Interviewer: How does a binder grip a surface where exposed strand backbone, polar side chains and nonpolar patches lie side by side? That is the problem at this site on a SnoaL-like domain-containing protein, and the binder is a nanobody.

The target sequence is: MSTSPSAVVTAQVDAFNVRDLDGFCATYAPDAVVSGVTPEPIVGRDALRAFYASRFEDTALHCVIDASVTFGDRWLVARELVTASNGTGETIATFEVRDGLITRASMVKG

The starting nanobody is: EVQLLESGGGLVQPGGSLRLSCAASGFTFSSSYMSWVRQAPGKGPEWVSGISKNYLKKYYADSVKGRFTISRDNSKNTLYLQMNSLRAEDTAVYYCAKYAVSSFPGYKDYRGQGTLVTVSS

The predicted pose of the binder on its target:
Amino acid sequence: MSTSPSAVVTAQVDAFNVRDLDGFCATYAPDAVVSGVTPEPIVGRDALRAFYASRFEDTALHCVIDASVTFGDRWLVARELVTASNGTGETIATFEVRDGLITRASMVKG
Amino acid sequence: EVQLLESGGGLVQPGGSLRLSCAASGFTFSSSYMSWVRQAPGKGPEWVSGISKNYLKKYYADSVKGRFTISRDNSKNTLYLQMNSLRAEDTAVYYCAKYAVSSFPGYKDYRGQGTLVTVSS
Repeated sequence: MSTSPSAVVTAQVDAFNVRDLDGFCATYAPDAVVSGVTPEPIVGRDALRAFYASRFEDTALHCVIDASVTFGDRWLVARELVTASNGTGETIATFEVRDGLITRASMVKG
Repeated sequence: EVQLLESGGGLVQPGGSLRLSCAASGFTFSSSYMSWVRQAPGKGPEWVSGISKNYLKKYYADSVKGRFTISRDNSKNTLYLQMNSLRAEDTAVYYCAKYAVSSFPGYKDYRGQGTLVTVSS
């Protein structure tokens, strides 16, 4: 059974948009590495949860995937439009998906 | 300097309609993704709708899908929100917002002063 990169990333964004921290973290592998949201990479699901816990208190939080493309059954690259209480921004996000979970994510603002 | 000025709010009965406008200046409007955000009395802000540069992609919160239509006129530097079938829960101050191209460590607050929509019998 395989879960496509699109399905996994959509689940992650859906959880983000309802500020479901448990659901959001569950789309990531236990040892996932997330780069580009902090000066140093966030390593592991526990660190990811700690980082996003306070962000998920923001009721304005919303992410739109404006465009995306997949490469095979492992990679997805997306333009994300993110709204928060302190403003809005664009991001290019790259996701690696293995075994139905995000193993790496990299965000470049812009 | 980015300037956004919302207008078109007012008092309307449930089931009614309003059209909000947002006049934009101080940036290249046609190159910017735009959005509407609202804040109901006593509640935190809520994203309502977004629109791409070229009109082709429009996005809506589930609470407004089918009732609200976002649009833009790039020749007039103006963003619109057509609100139909209004309900009491749509009562809020509505803000026009520009998506920033990321050049600052956080997000930038590019929104106007807002326009009040009151839906009441």

Designer: It has to pair polar groups while covering nonpolar surface. The complexes discussed here are models, and every binding outcome is a prediction drawn from them, with nothing measured. Residues are numbered sequentially along each chain, without an antibody numbering scheme. Each trial is compared with the parent, the best design up to that point.

Interviewer: What does S102W do in the binder's CDR3?

Designer: It gives a predicted loss. Binder Ser102 has no consistent target contact, and the tryptophan variant cannot be placed reliably on the target, so the contacts do not explain the result.

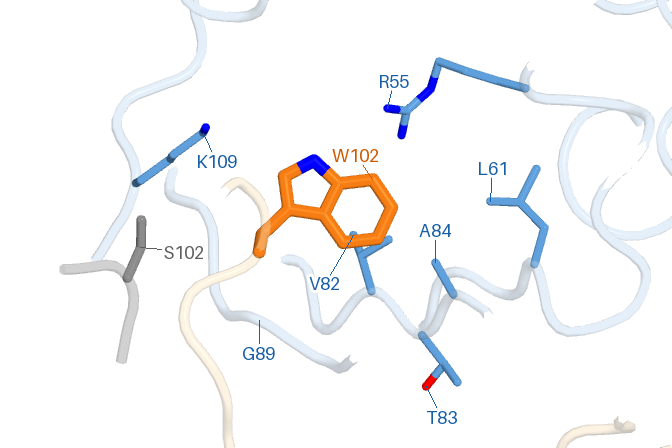
S102W overlaid on the parent's pose, with the old side chain gray, the new one orange and target residues, including Val82, Ala84 and Lys109, blue. Here and below, any dashes link polar atoms that lie close in one sampled model; the text counts only contacts that most of the models share.

Interviewer: And Y107T, further along that loop?

Designer: Predicted affinity is about unchanged, and the parent stays. Binder Tyr107 lies against target Val82, Ala84, Gly87, Thr88 and Gly89, whereas threonine only grazes target Asn86. The ring's broad contact apparently contributes less than its extent suggests.

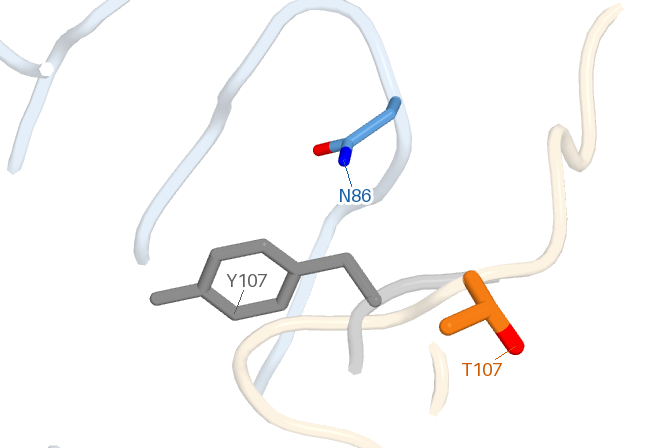
Y107T beside target Asn86, with the parent overlaid on the variant's pose.

Interviewer: How does Y99T fare, also in CDR3?

Designer: It scores below the parent. Binder Tyr99 rests on target Leu81 and Thr88. The variant's placement is uncertain, but threonine may be too short to cover the same nonpolar surface.

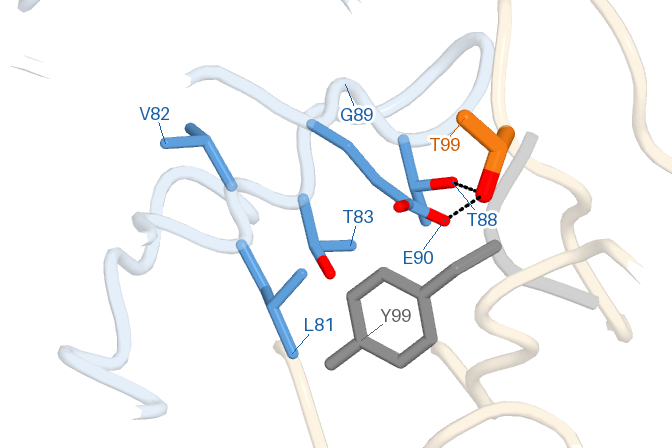
Y99T with target Leu81, Thr83 and Thr88.

Interviewer: What about K57V in CDR2?

Designer: Predicted affinity decreases. Binder Lys57 hydrogen-bonds to the backbone of target Asp66, which a valine side chain cannot do. That is a plausible cause, although the variant has no dependable model to confirm it.

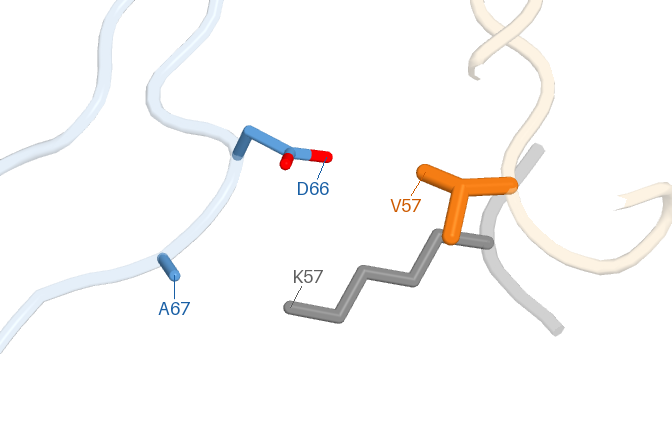
K57V near target Asp66 and Ala67.

Interviewer: What happens with the pair K57N/Y99L?

Designer: The predicted effect is negative, and the binding geometry is unresolved. Asparagine may not reach the backbone of target Asp66 as lysine does, and leucine may fit target Leu81 and Thr88 less well than a flat ring. Neither swap can be blamed individually.

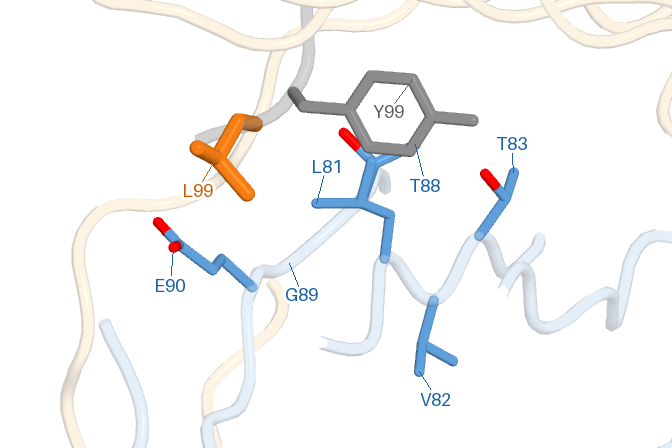
The Y99L swap with target Leu81, Thr83 and Thr88.

Interviewer: And A100I in CDR3?

Designer: That is a predicted loss. Binder Ala100 pairs its backbone with those of target Thr88 and Glu90. Such bonds need the chains close together, so a bulky, branched side chain could interfere, though where isoleucine would sit is unclear.

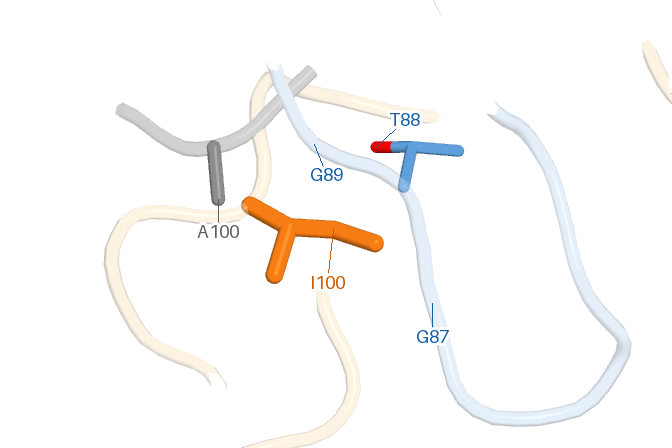
A100I laid onto the parent's pose beside target Gly87, Thr88 and Gly89.

Interviewer: What does D109Q do, near the end of CDR3?

Designer: It scores below the parent. Binder Asp109 only brushes target Asn86 and Gly87, and the glutamine variant has no trustworthy placement. Those faint contacts offer no explanation.

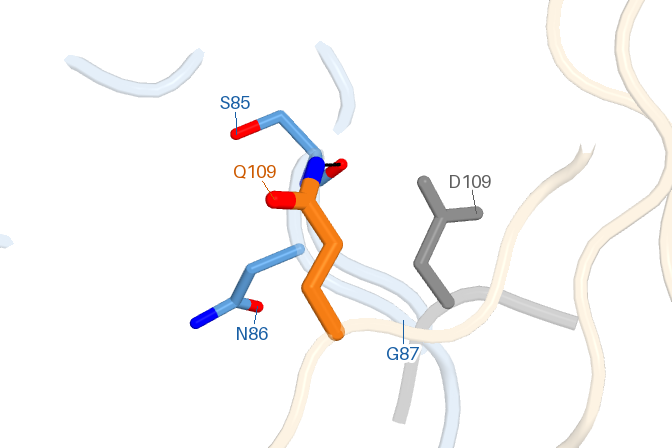
D109Q next to target Ser85, Asn86 and Gly87.

Interviewer: How about S102D/P105W within the same loop?

Designer: Predicted affinity decreases. In the parent, binder Ser102 has no regular partner and binder Pro105 just reaches target Lys109. The swaps add charge and bulk while removing proline's backbone constraint, and without a reliable complex these effects cannot be separated.

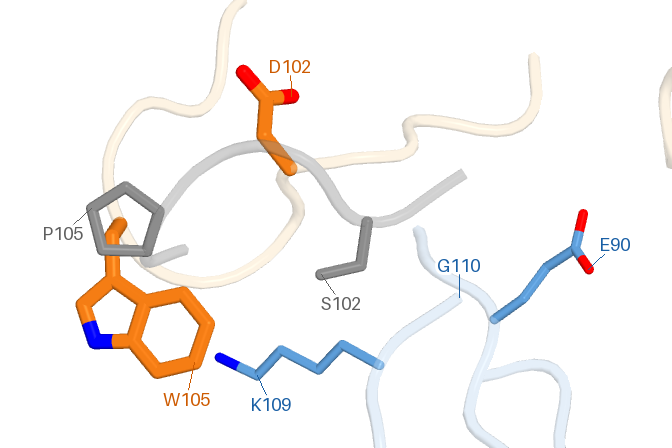
S102D/P105W on the parent's pose, with target Glu90, Lys109 and Gly110.

Interviewer: What comes of S52R in CDR2?

Designer: A predicted loss. Binder Ser52 makes no persistent target contact. Arginine can in principle pair with an acid such as target Asp66, but the variant's orientation is too uncertain to support that, and the cause of the loss stays open.

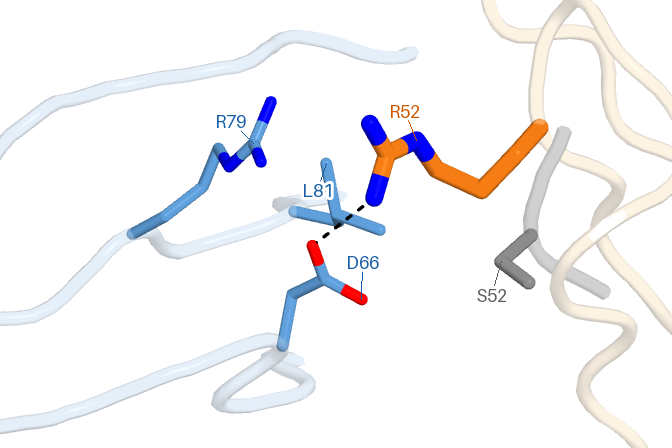
S52R with target Asp66, Arg79 and Leu81.

Interviewer: And D109N?

Designer: Its predicted effect is negative. Asparagine keeps roughly the shape of the aspartate that skims target Asn86 and Gly87, but yields no convincing complex. Together with the glutamine result, this suggests that removing the charge is not enough to help.

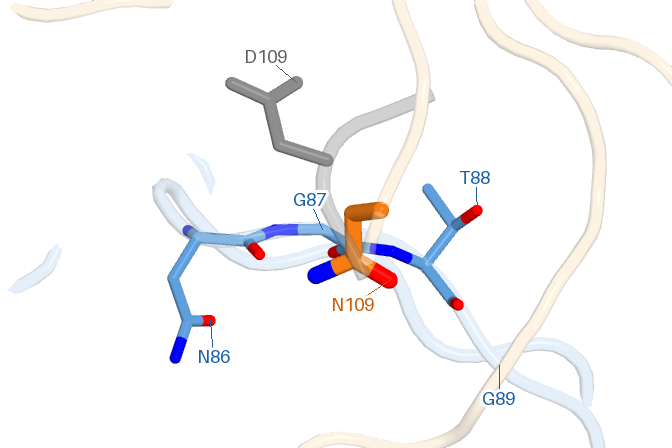
D109N superposed on the parent's pose near target Asn86, Gly87 and Thr88.

Interviewer: How does V101Y in CDR3 compare?

Designer: It scores below the parent. Binder Val101 sits against Gly110, the last residue of the target sequence. A compact side chain may suit that spot better than a large ring, though the tyrosine's own contacts cannot be established.

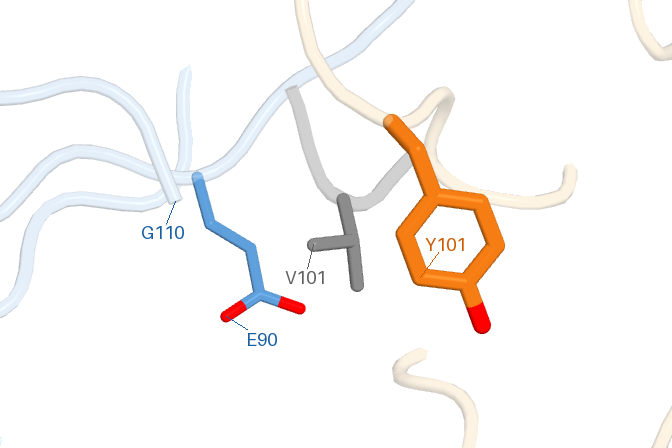
V101Y laid onto the parent's pose with target Glu90 and Gly110.

Interviewer: What about Y99Q/Y107L?

Designer: The pair brings a predicted loss, with no well-defined binding mode. It removes both the ring on target Leu81 and Thr88 and the ring spanning target Val82 and its surroundings. Since binder position 107 tolerates threonine, Y99Q is the likelier cause, but this trial does not isolate it.

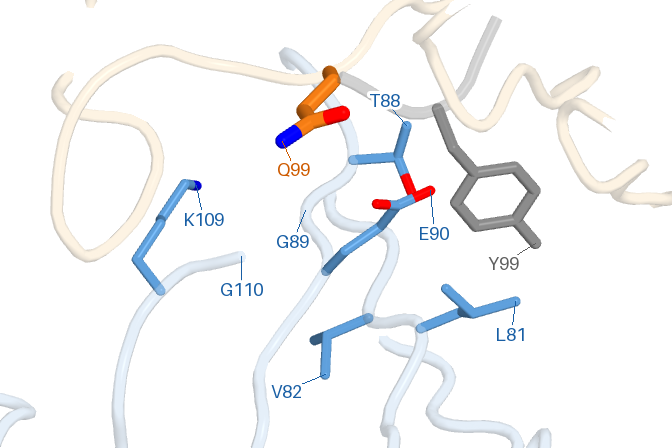
The Y99Q swap with target Leu81, Val82, Thr88 and Glu90.

Interviewer: And Y99D by itself?

Designer: Predicted affinity decreases. The variant cannot be positioned with confidence, but a short, charged aspartate seems a poor cover for target Leu81 and Thr88. Every replacement of binder Tyr99, alone or paired, is consistent with a preference for its broad ring.

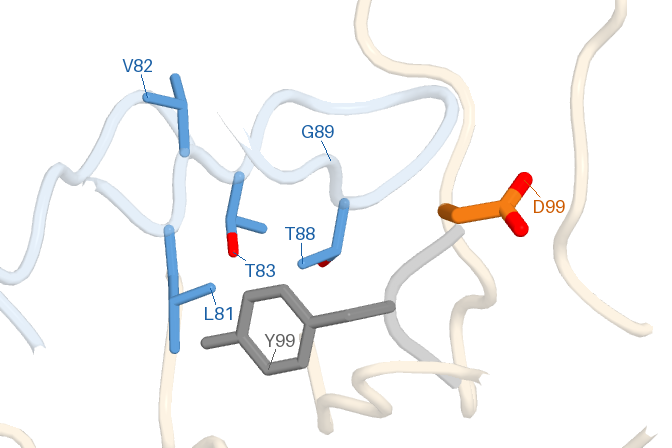
Y99D with target Leu81, Thr83 and Thr88.

Interviewer: What does Y59K do in CDR2?

Designer: The predicted effect is negative. Binder Tyr59 lies against target Val64 and Asp66 and hydrogen-bonds to the latter. Lysine offers a complementary charge, but no credible salt bridge emerges from its uncertain model. The combination of ring and hydroxyl probably suits this mixed patch better.

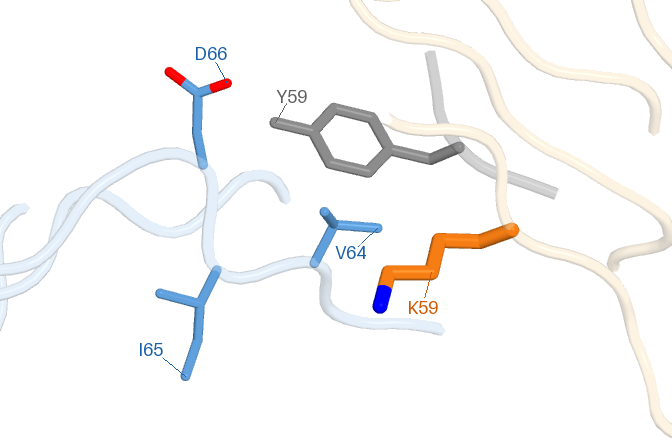
Y59K beside target Val64, Ile65 and Asp66.

Interviewer: And D109L?

Designer: It gives a large predicted gain and becomes the parent. Where aspartate makes only glancing contact with target Asn86 and Gly87, binder Leu109 settles against Gly87. Glycine has no side chain, so a nonpolar group can approach its backbone closely. Since asparagine and glutamine both score below aspartate, the gain likely reflects leucine's nonpolar packing more than the loss of charge.

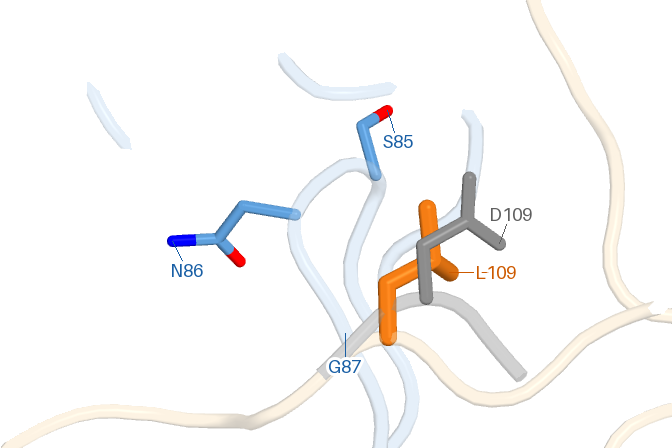
D109L next to target Ser85, Asn86 and Gly87.

Interviewer: With Leu109 carried forward, what does P105Y/Y107L do?

Designer: It scores above the parent, and both swaps are kept. Binder Pro105 has no stable contact in that parent, whereas Tyr105 spreads over a target loop made of Gly36, Val37, Thr38 and Pro39. Binder Leu107 retains the tyrosine's contact with target Gly87 and Thr88 but gives up Val82, Gly89 and Lys109.

Elsewhere, binder Val101 picks up contact with target Gly110, and the backbone of binder Ala100 still bonds to target Thr88, though no longer to its backbone. A ring covering an additional loop is an appealing explanation, but neither swap is isolated, so the credit belongs to the pair.

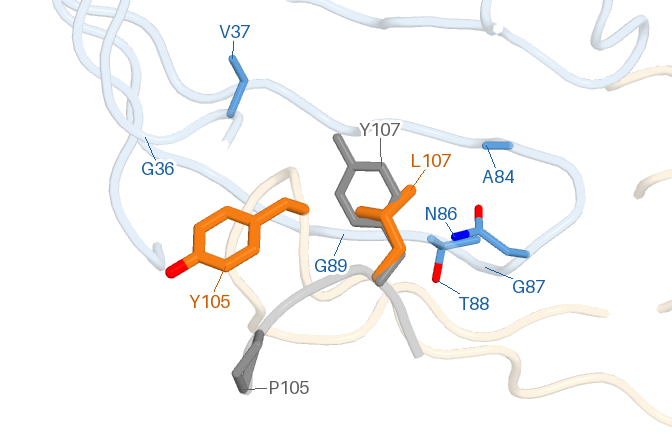
P105Y/Y107L with target Gly36, Val37, Gly87 and Thr88.

Interviewer: From that parent, how does S102F/L107F fare?

Designer: Predicted affinity decreases sharply. In this parent, binder Ser102 hydrogen-bonds to the backbone of target Thr88. Phenylalanine has no hydroxyl for that bond and only skims target Gly89, Glu90 and Lys109. Binder Phe107 meets target Ala84 and Gly87, where leucine meets Gly87 and Thr88.

Binder Tyr99 gains contact with target Gly89, but binder Ala100 loses its bond to target Thr88, and binder Val101 and Tyr105 leave target Gly110 and Gly36, respectively. The swaps together seem to disturb the fit of the whole loop, and neither is kept.

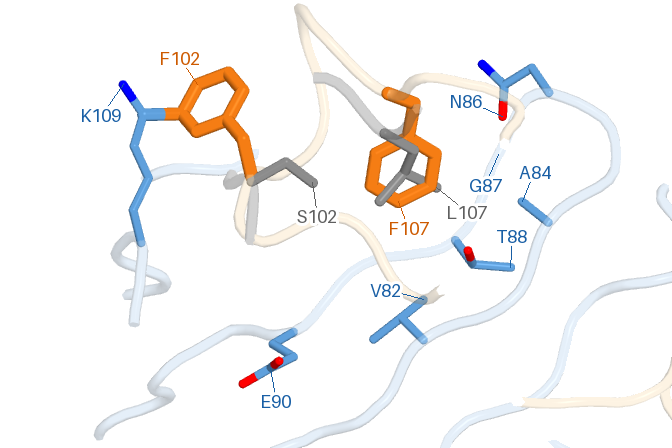
S102F/L107F with target Ala84, Gly87, Thr88, Glu90 and Lys109.

Interviewer: What about K108N in CDR3?

Designer: It scores far below the parent. Binder Lys108 uses its backbone to hydrogen-bond with target Thr88. Asparagine has the same backbone groups, so these contacts alone do not explain the drop. A change in loop shape is possible, but the variant's model is too uncertain to tell.

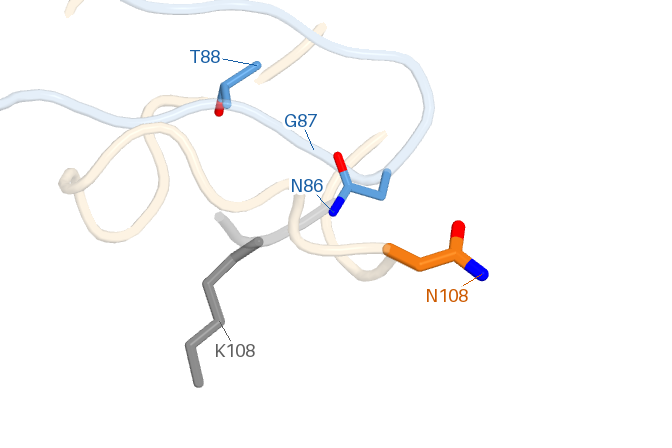
K108N overlaid on the parent's pose beside target Asn86, Gly87 and Thr88.

Interviewer: And S103M in the same loop?

Designer: The result is a large predicted loss, so the parent stays. Binder Ser103 makes only marginal contact with target Thr91 and Lys109, and the variant finds no clear docking arrangement. A small polar residue may help the loop hold its shape, but the contacts do not show why it matters.

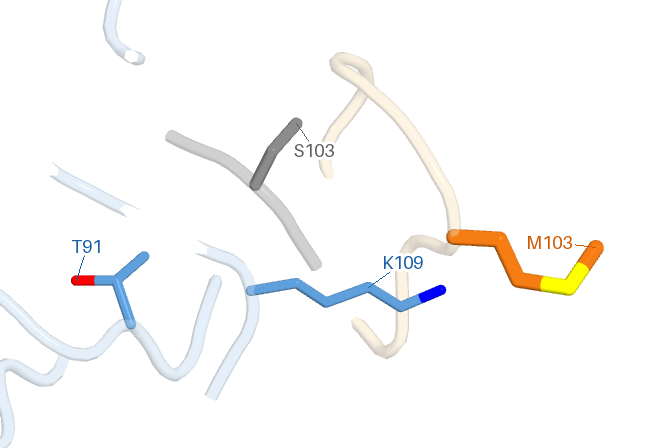
S103M laid onto the parent's pose with target Thr91 and Lys109.

Interviewer: Which design ranks highest overall?

Designer: The one carrying D109L/P105Y/Y107L. It scores far above the start, and its interface is predicted with moderate confidence.

Its sequence is: EVQLLESGGGLVQPGGSLRLSCAASGFTFSSSYMSWVRQAPGKGPEWVSGISKNYLKKYYADSVKGRFTISRDNSKNTLYLQMNSLRAEDTAVYYCAKYAVSSFYGLKLYRGQGTLVTVSS

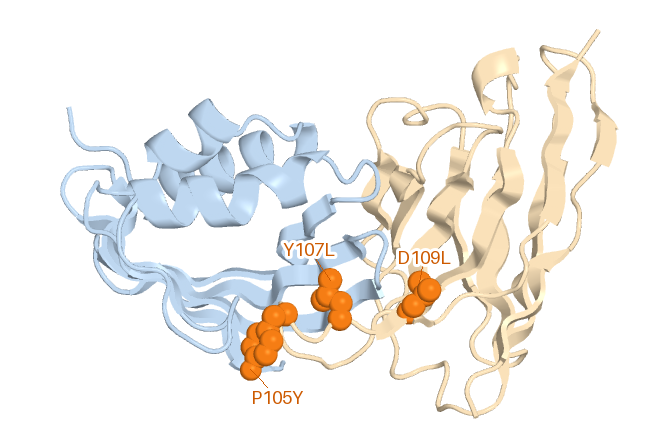
The whole final complex, with the target pale blue, the binder pale orange and the side chains changed by D109L/P105Y/Y107L as orange spheres.

Interviewer: What does this target want from a binder?

Designer: The predictions favor a CDR3 that hydrogen-bonds along target Thr88 and Glu90, using the backbones of binder Lys98, Ala100 and Lys108 and the hydroxyl of Ser102. Around those bonds they favor nonpolar cover: binder Leu109 on target Gly87, the clearest single gain, binder Tyr99 on target Leu81 and Thr88, and compact binder Val101 on target Gly110. Binder Tyr105, on the target loop from Gly36 to Pro39, is favored together with Leu107.

At target Asp66, they favor keeping binder Lys57 as a long hydrogen-bond donor and Tyr59 as a ring with a hydroxyl. Binder Tyr33, Phe104 and the framework residues Pro45 and Trp47 also contact the target in the model, though no swap tests them.

They weigh against extra bulk at binder positions 52 and 100 through 103, against replacing Tyr99, against asparagine at 108, and against an acid or amide at 109. Added size appears useful only where it covers target surface while preserving the loop's hydrogen bonding.